A minibinder against a chalcone isomerase domain-containing protein

An isoleucine in a loop of the target, flanked by a threonine and a phenylalanine, meets both helices of the starting binder. The target is a chalcone isomerase domain-containing protein from the FCB group, and the binder is a 65-residue minibinder. All structures here are computed, and every verdict on binding rests on a predicted score for the interface, with nothing measured.

Target sequence: MKLRISMTALSLILMMTVISSHAMEMNDIEFQDAITVNGVNLLLNGLGKREATIFNVDVYVAALYLEHTGSDGYAICESDQTKRLVLHFVRDVSGGDIAGAWAEGFMKNSGDDLSVYESRITSLNSWMSEMKDGQEMMFTYIPDTGLEVSVKGTSMGTIEGSDFASVFFSIWLGDDPPNGGLRRGLLGLD

Starting binder: MLTYKEKAKILWGMEKIFDRLNERKKKLPDDSEEAQALKAAMKALKKIILEYAEENNLDHLLAQV

The predicted pose of the binder on its target:
Amino acid sequence: MKLRISMTALSLILMMTVISSHAMEMNDIEFQDAITVNGVNLLLNGLGKREATIFNVDVYVAALYLEHTGSDGYAICESDQTKRLVLHFVRDVSGGDIAGAWAEGFMKNSGDDLSVYESRITSLNSWMSEMKDGQEMMFTYIPDTGLEVSVKGTSMGTIEGSDFASVFFSIWLGDDPPNGGLRRGLLGLD
Amino acid sequence: MLTYKEKAKILWGMEKIFDRLNERKKKLPDDSEEAQALKAAMKALKKIILEYAEENNLDHLLAQV
Repeated sequence: MKLRISMTALSLILMMTVISSHAMEMNDIEFQDAITVNGVNLLLNGLGKREATIFNVDVYVAALYLEHTGSDGYAICESDQTKRLVLHFVRDVSGGDIAGAWAEGFMKNSGDDLSVYESRITSLNSWMSEMKDGQEMMFTYIPDTGLEVSVKGTSMGTIEGSDFASVFFSIWLGDDPPNGGLRRGLLGLD
Repeated sequence: MLTYKEKAKILWGMEKIFDRLNERKKKLPDDSEEAQALKAAMKALKKIILEYAEENNLDHLLAQV
């Protein structure tokens, strides 16, 4: 009797812990291990933290979701698969600072081709606004559609071109990330 | 005379070095000799980064996002 009850309770505890562990956590923020986007199943590739290292402040926790997980940053950027980056802010940041960060990211990662992206960068940055602690931004690349941008739960628009999306994701996954820990976290390399 | 982009690349290079020193320091016991040496090097490098950014009107590129 006692062993039978204990085995039943252990099974429930294991099932509950398995269900609870279908999410990953960073800075007490939970991210699901899998999501569905436009009918496509995505897996959590990794979690990273944006640290403004010189000022010793945390800015956001990021989650990268992919159809096909991997650790090669440029291969992921160049792959024509559904990709989602979720930024969960952990401090208040102005819309202007965010827009500046995206413009800087493209300057770092566009090589000689920055002018190719300028009108699309302007569109992206027109959708940026102040973010408070706890608020989220999402960037979803959908093959044949483009980069969908969501700010605080509102779909702001879509920017066409796999070229734009590839450079945009390379901001985090390329050789010049905002900080090295963020890139390694998103690539599952920690 | 350096262009804006060339000046920015120098700043970004120094920030990248600072970040690598910090990552190495984080993997060490705080009281180790290496951690204390890295902390001192980072303090000196931060001063250089901030002075360079100010001198070249690049304060807006000191990444906080």

That isoleucine is target I54. The binder's first helix runs past it and also reaches the target helices bearing E104 and R184, while its C-terminal tail lies near target F55 and R50. Each candidate makes two binder mutations in the running best, initially the starting design.

The first candidate combines K5L with W12Y. Binder K5 only grazes target M107 and G111, whereas W12 lies against target E104, M107 and K108 and hydrogen-bonds to E104. The candidate is far inferior by the score and has no reliable placement on the target. Tyrosine may cover this helix less well than the larger indole, although K5L could also be responsible.

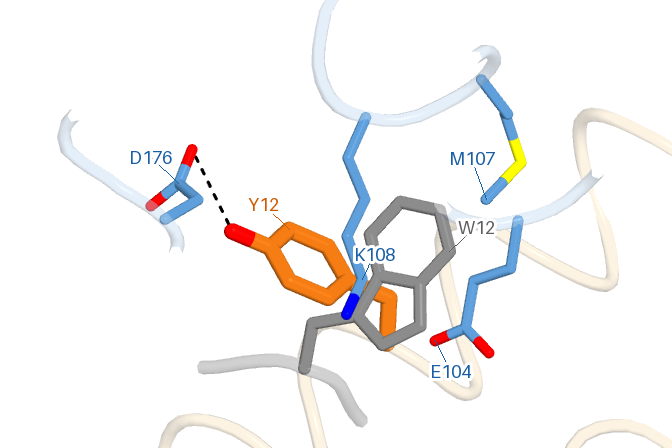
W12Y near target E104, M107 and K108, with the old side chain gray, the new one orange and target residues blue. Here and below, any dashes link polar atoms that lie close in one sampled model; the description keeps to bonds found in a majority of the models.

The next pair is E23S and Q64E. Binder E23 forms a salt bridge with target R184, and Q64 rests on target F55. The result is a large predicted loss, with no dependable model of the complex. Serine cannot keep the salt bridge, and glutamate brings a charge beside an aromatic ring, so either could contribute.

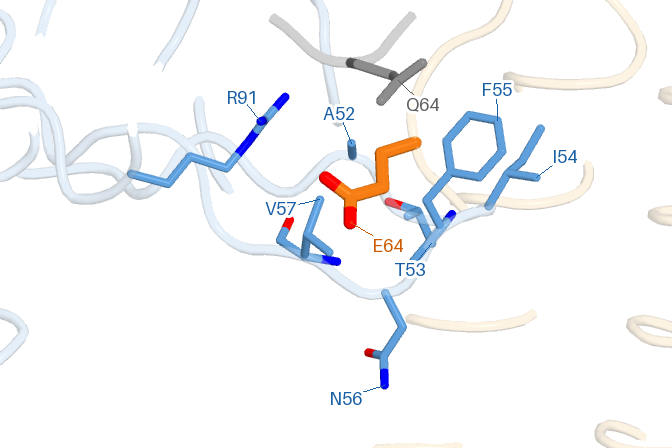
Q64E, laid onto the earlier pose, near target I54, F55 and R91.

F18Y and L61M alter a binder ring that contacts target T53 and I54 and a tail leucine that touches target E104. This candidate ranks far lower. Y18 keeps both neighbours, while M61 only brushes E104. A looser tail or a poorly accommodated hydroxyl might matter, but such small differences do not explain the size of the loss.

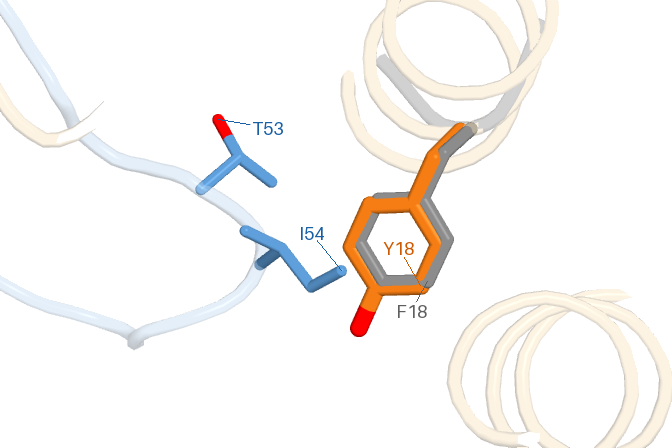
F18Y beside target T53 and I54.

L61Y and V65L both lie in the tail. Binder L61 touches target E104, and the terminal V65 sits among target V93, D97, I98 and A101, its backbone hydrogen-bonded to target R50. The predicted loss is large, and the binder's position becomes uncertain. Both replacements are bigger, which suggests that the tail has little room to spare.

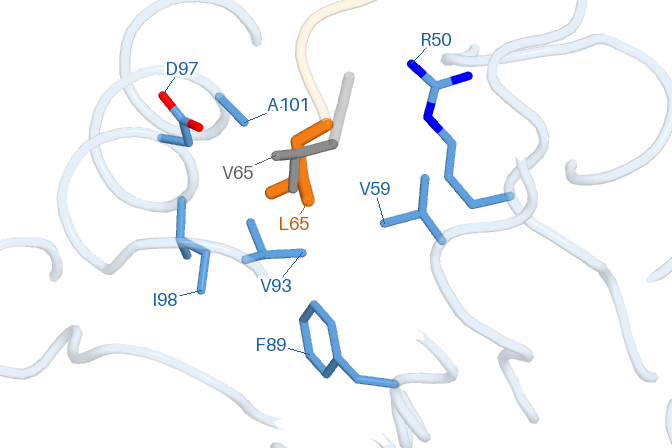
V65L among target R50, V93, D97, I98 and A101.

W12E and F18K exchange two aromatic residues for charged ones, the first lying along target E104, M107 and K108 and the second against target T53 and I54. The candidate is far inferior by the score, and no trustworthy pose emerges. Losing both rings probably removes much buried surface, and E12 would face the like charge of E104.

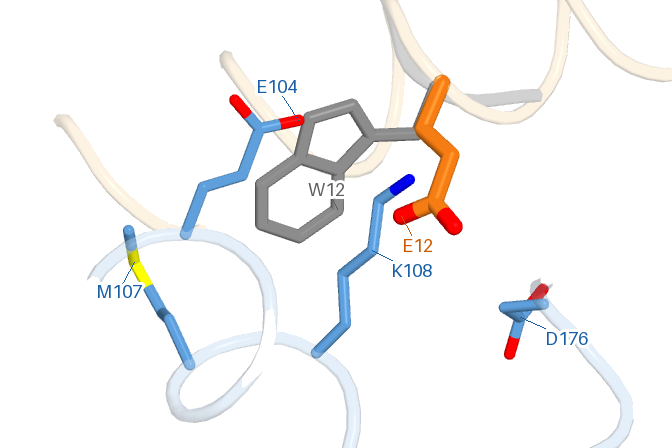
W12E, laid onto the earlier pose, near target E104, M107 and K108.

L61F and V65I return to the leucine beside target E104 and the valine in the pocket around target I98. The candidate ranks far lower. Yet F61 adds target M107 to its contacts, and I65 keeps the valine's partners while also reaching target V59. These contacts do not account for the loss; strain from the extra bulk is one possibility. Touching more of the target need not improve a prediction.

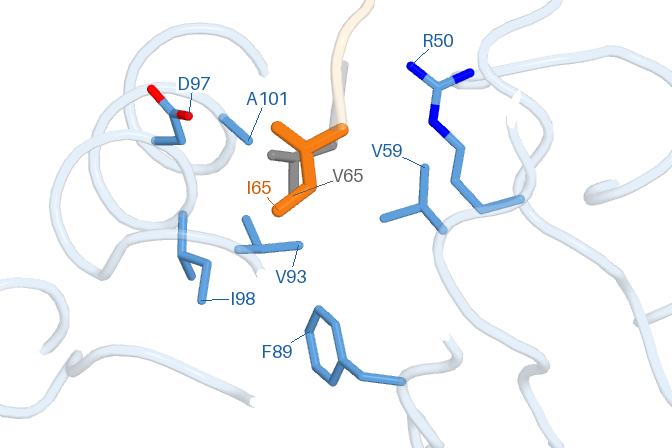
V65I with target R50, V59, V93 and I98.

With W12F and F18P, the mutations again fall on the indole bonded to target E104 and the ring against target T53 and I54. A large predicted loss follows, without a credible bound arrangement. Phenylalanine cannot donate the indole's hydrogen bond, and proline, lacking a backbone NH, is likely to disrupt the middle of the first helix.

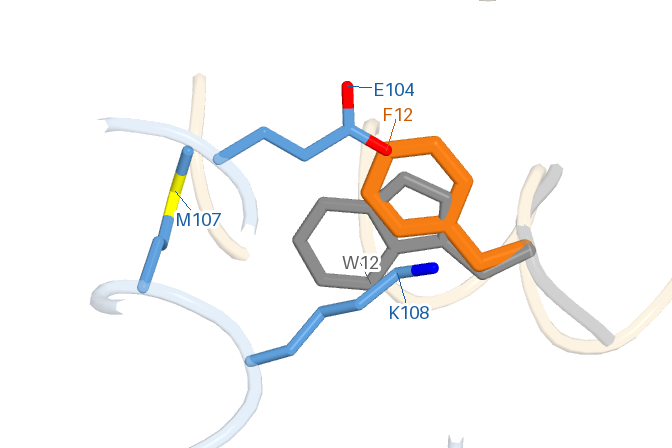
W12F, laid onto the earlier pose, beside target E104, M107 and K108.

Another candidate carries K16L and Q64H. Binder K16 forms a salt bridge with target D176 and a hydrogen bond to the backbone of target D175, while Q64 lies on target F55. It ranks far lower and cannot be placed with confidence. Leucine offers the acidic loop neither a charge nor a donor, a plausible cause, though the histidine's share is unknown.

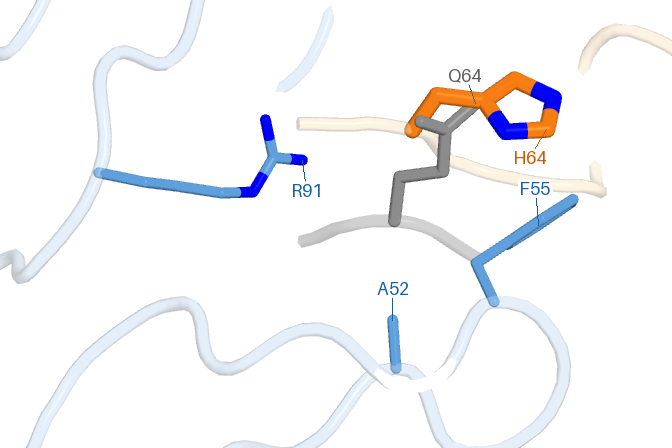
Q64H, laid onto the earlier pose, near target A52, F55 and R91.

E15T and L62F act on adjacent target residues, since binder E15 leans on I54 and L62 on F55. The candidate is far inferior by the score, with its pose unresolved. Threonine is shorter and less favorable in a helix, and phenylalanine may crowd the target loop, but the two effects cannot be separated.

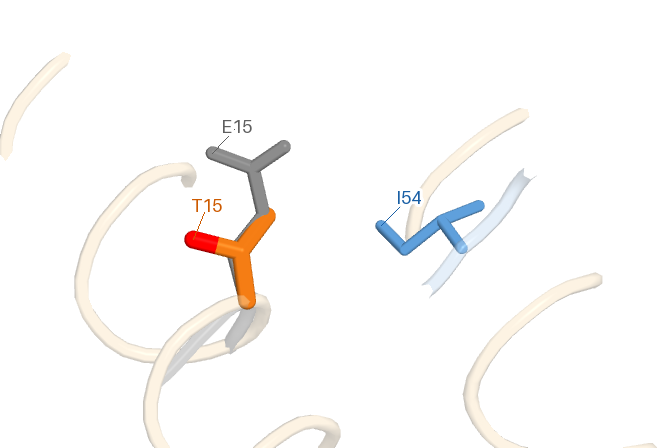
E15T, laid onto the earlier pose, beside target I54.

E15D shortens the same glutamate next to target I54, and K26F replaces the lysine paired with target E51. The outcome is a predicted loss, and the binder shifts on the target. D15 now contacts target A52 and T53 and hydrogen-bonds to the backbone of T53 and I54, while F26 lies against target R184. Binder L11 finds target F55, and W12 leaves target E104 and M107 for E51 and A52. The new contacts apparently do not repay the lost salt bridge and the displaced tryptophan.

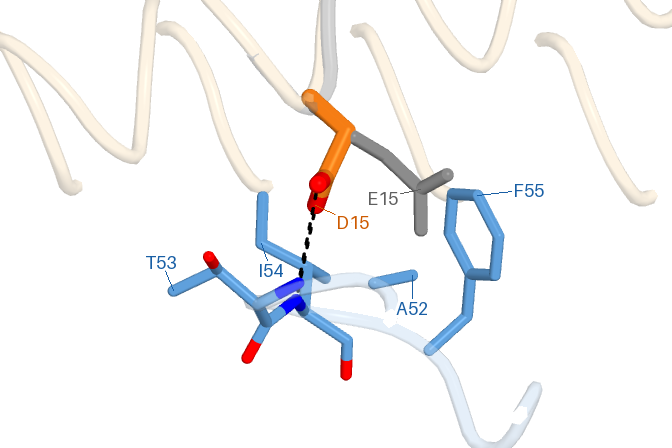
E15D near target A52, T53, I54 and F55, with the old binder laid onto the new pose.

K16E and L61A change the lysine that engages target D175 and D176 and the leucine that meets target E104. This candidate ranks far lower, and its docking is unreliable. Glutamate would be expected to repel the two aspartates, and alanine may be too short to support the tail.

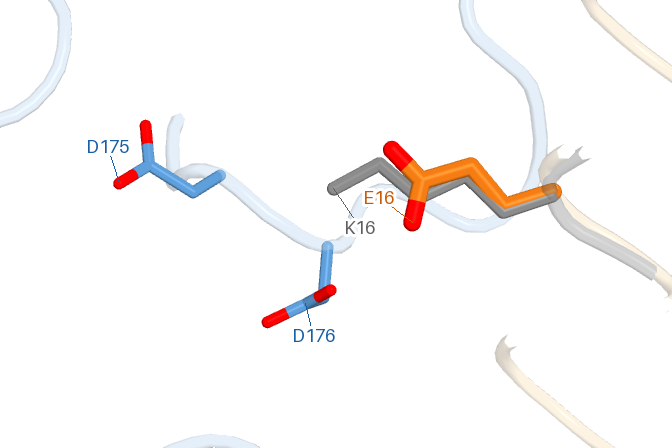
K16E, laid onto the earlier pose, near target D175 and D176.

K16R alters that same partner of target D175 and D176, together with A63S, at an alanine that only skims target R50, A52 and F55. The candidate is superior by the score and becomes the running best, so both mutations are carried forward. R16 keeps the salt bridge to D176 but not the backbone bond to D175, and S63 lightly touches target R50 and E104. Arginine preserves the positive charge that leucine and glutamate lacked, and serine may suit its polar surroundings, but neither can be credited alone.

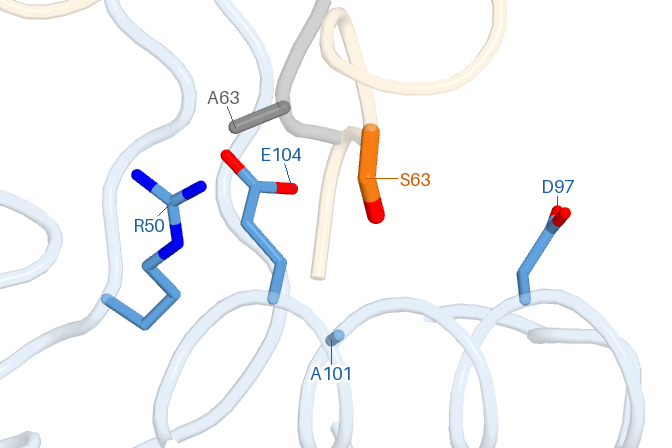
A63S among target R50, D97, A101 and E104.

On this new background, W12E is paired with K46W. Binder W12 covers target E104, M107 and K108, and K46, in the second helix, lies against target I54 and hydrogen-bonds to its backbone. The predicted loss is large, and no convincing pose remains. Every candidate lacking W12 has fared this way, which points to the indole, although a tryptophan at 46 could also spoil the hold on I54.

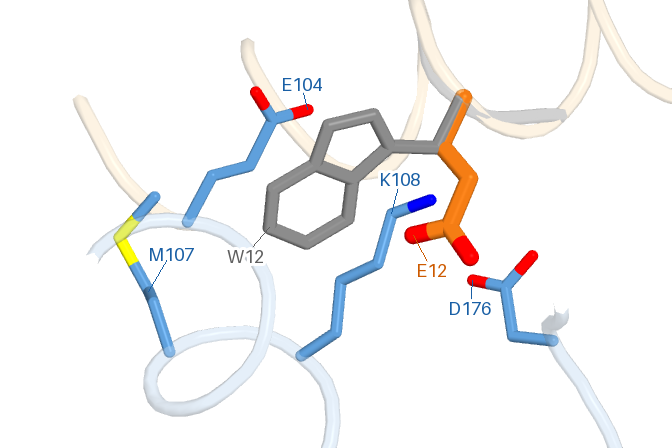
W12E, laid onto the earlier pose, with target E104, M107, K108 and D176.

Y4M and E23R sit toward opposite ends of the first helix. Binder Y4 rests on target M107, and E23 pairs with target R184 and, in the running best, also bonds to the backbone of target G181. The candidate is far inferior by the score and has no well-defined position. Like serine, arginine forfeits the salt bridge, and it would also face a like charge; losing the tyrosine ring may add to the cost.

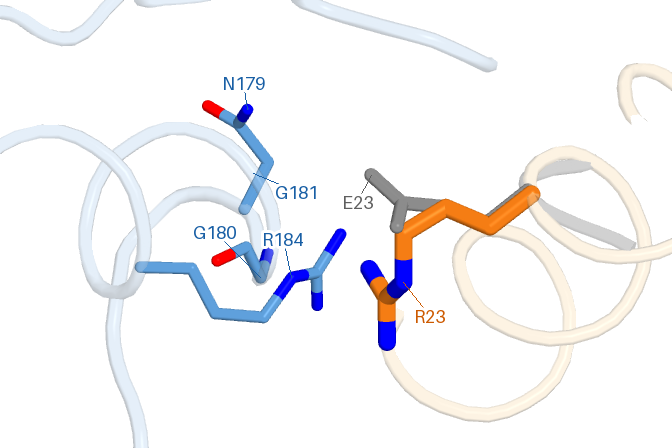
E23R, laid onto the earlier pose, near target G180, G181 and R184.

F18H and Q64P change the ring against target T53 and I54 and the glutamine on target F55. The result is a predicted gain, and this candidate becomes the running best. H18 retains both neighbours and adds a hydrogen bond to T53, while P64 stays on F55 and bonds through its backbone to target R50. A compact polar ring may suit T53 better than tyrosine, lysine or proline. At 64, proline may stiffen the tail as glutamate and histidine would not. The gain belongs to the pair.

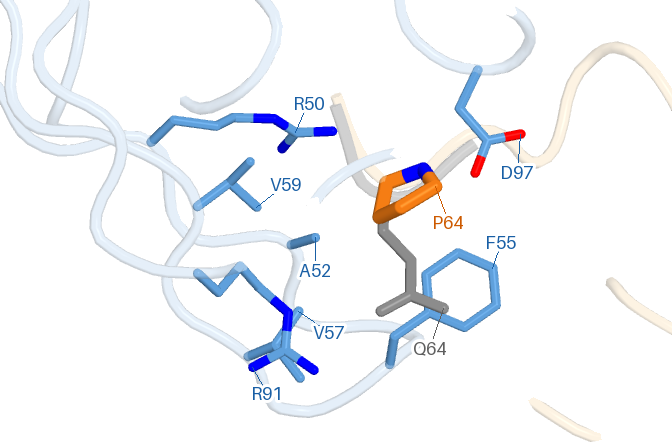
Q64P near target R50, A52, F55 and D97.

This last candidate is the best overall. It carries K16R, F18H, A63S and Q64P, ranks far higher than the start, and has a confidently predicted interface.

Final binder: MLTYKEKAKILWGMERIHDRLNERKKKLPDDSEEAQALKAAMKALKKIILEYAEENNLDHLLSPV

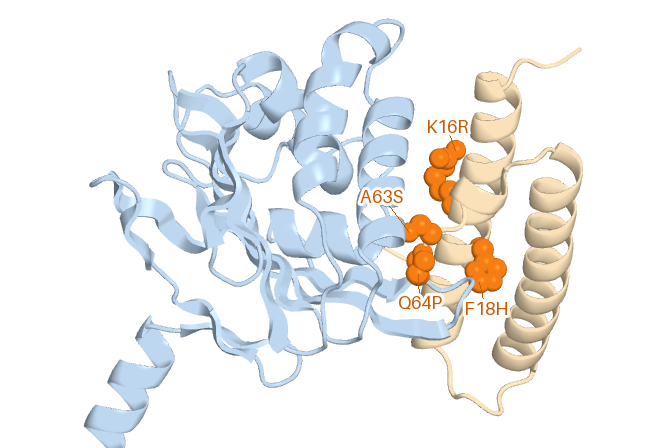
The final complex, with the target pale blue, the binder pale orange and the side chains that differ from the start as orange spheres.

Because mutations came in pairs, preferences at single positions remain inferences. The predictions favor tryptophan at binder position 12, spread over target E104, M107 and K108 and donating a hydrogen bond to E104. Around target T53 and I54, they favor a compact ring able to hydrogen-bond at 18, supported by binder N22, K46 and I49. They also favor complementary charges along the first helix: a positive residue at 16 for target D176, glutamate at 23 for target R184 and lysine at 26 for target E51.

In the tail, the favored arrangement is leucine at 61, serine at 63 bonded to the backbone of target D97, proline at 64 on target F55, and valine at 65 in the pocket of target V93, I98, A101 and W102. The backbones of the last two binder residues engage target R50. The predictions argue against replacing W12, removing or reversing the paired charges, putting proline within the first helix, and enlarging the side chains at 61 and 65, even where a larger residue reaches more of the target.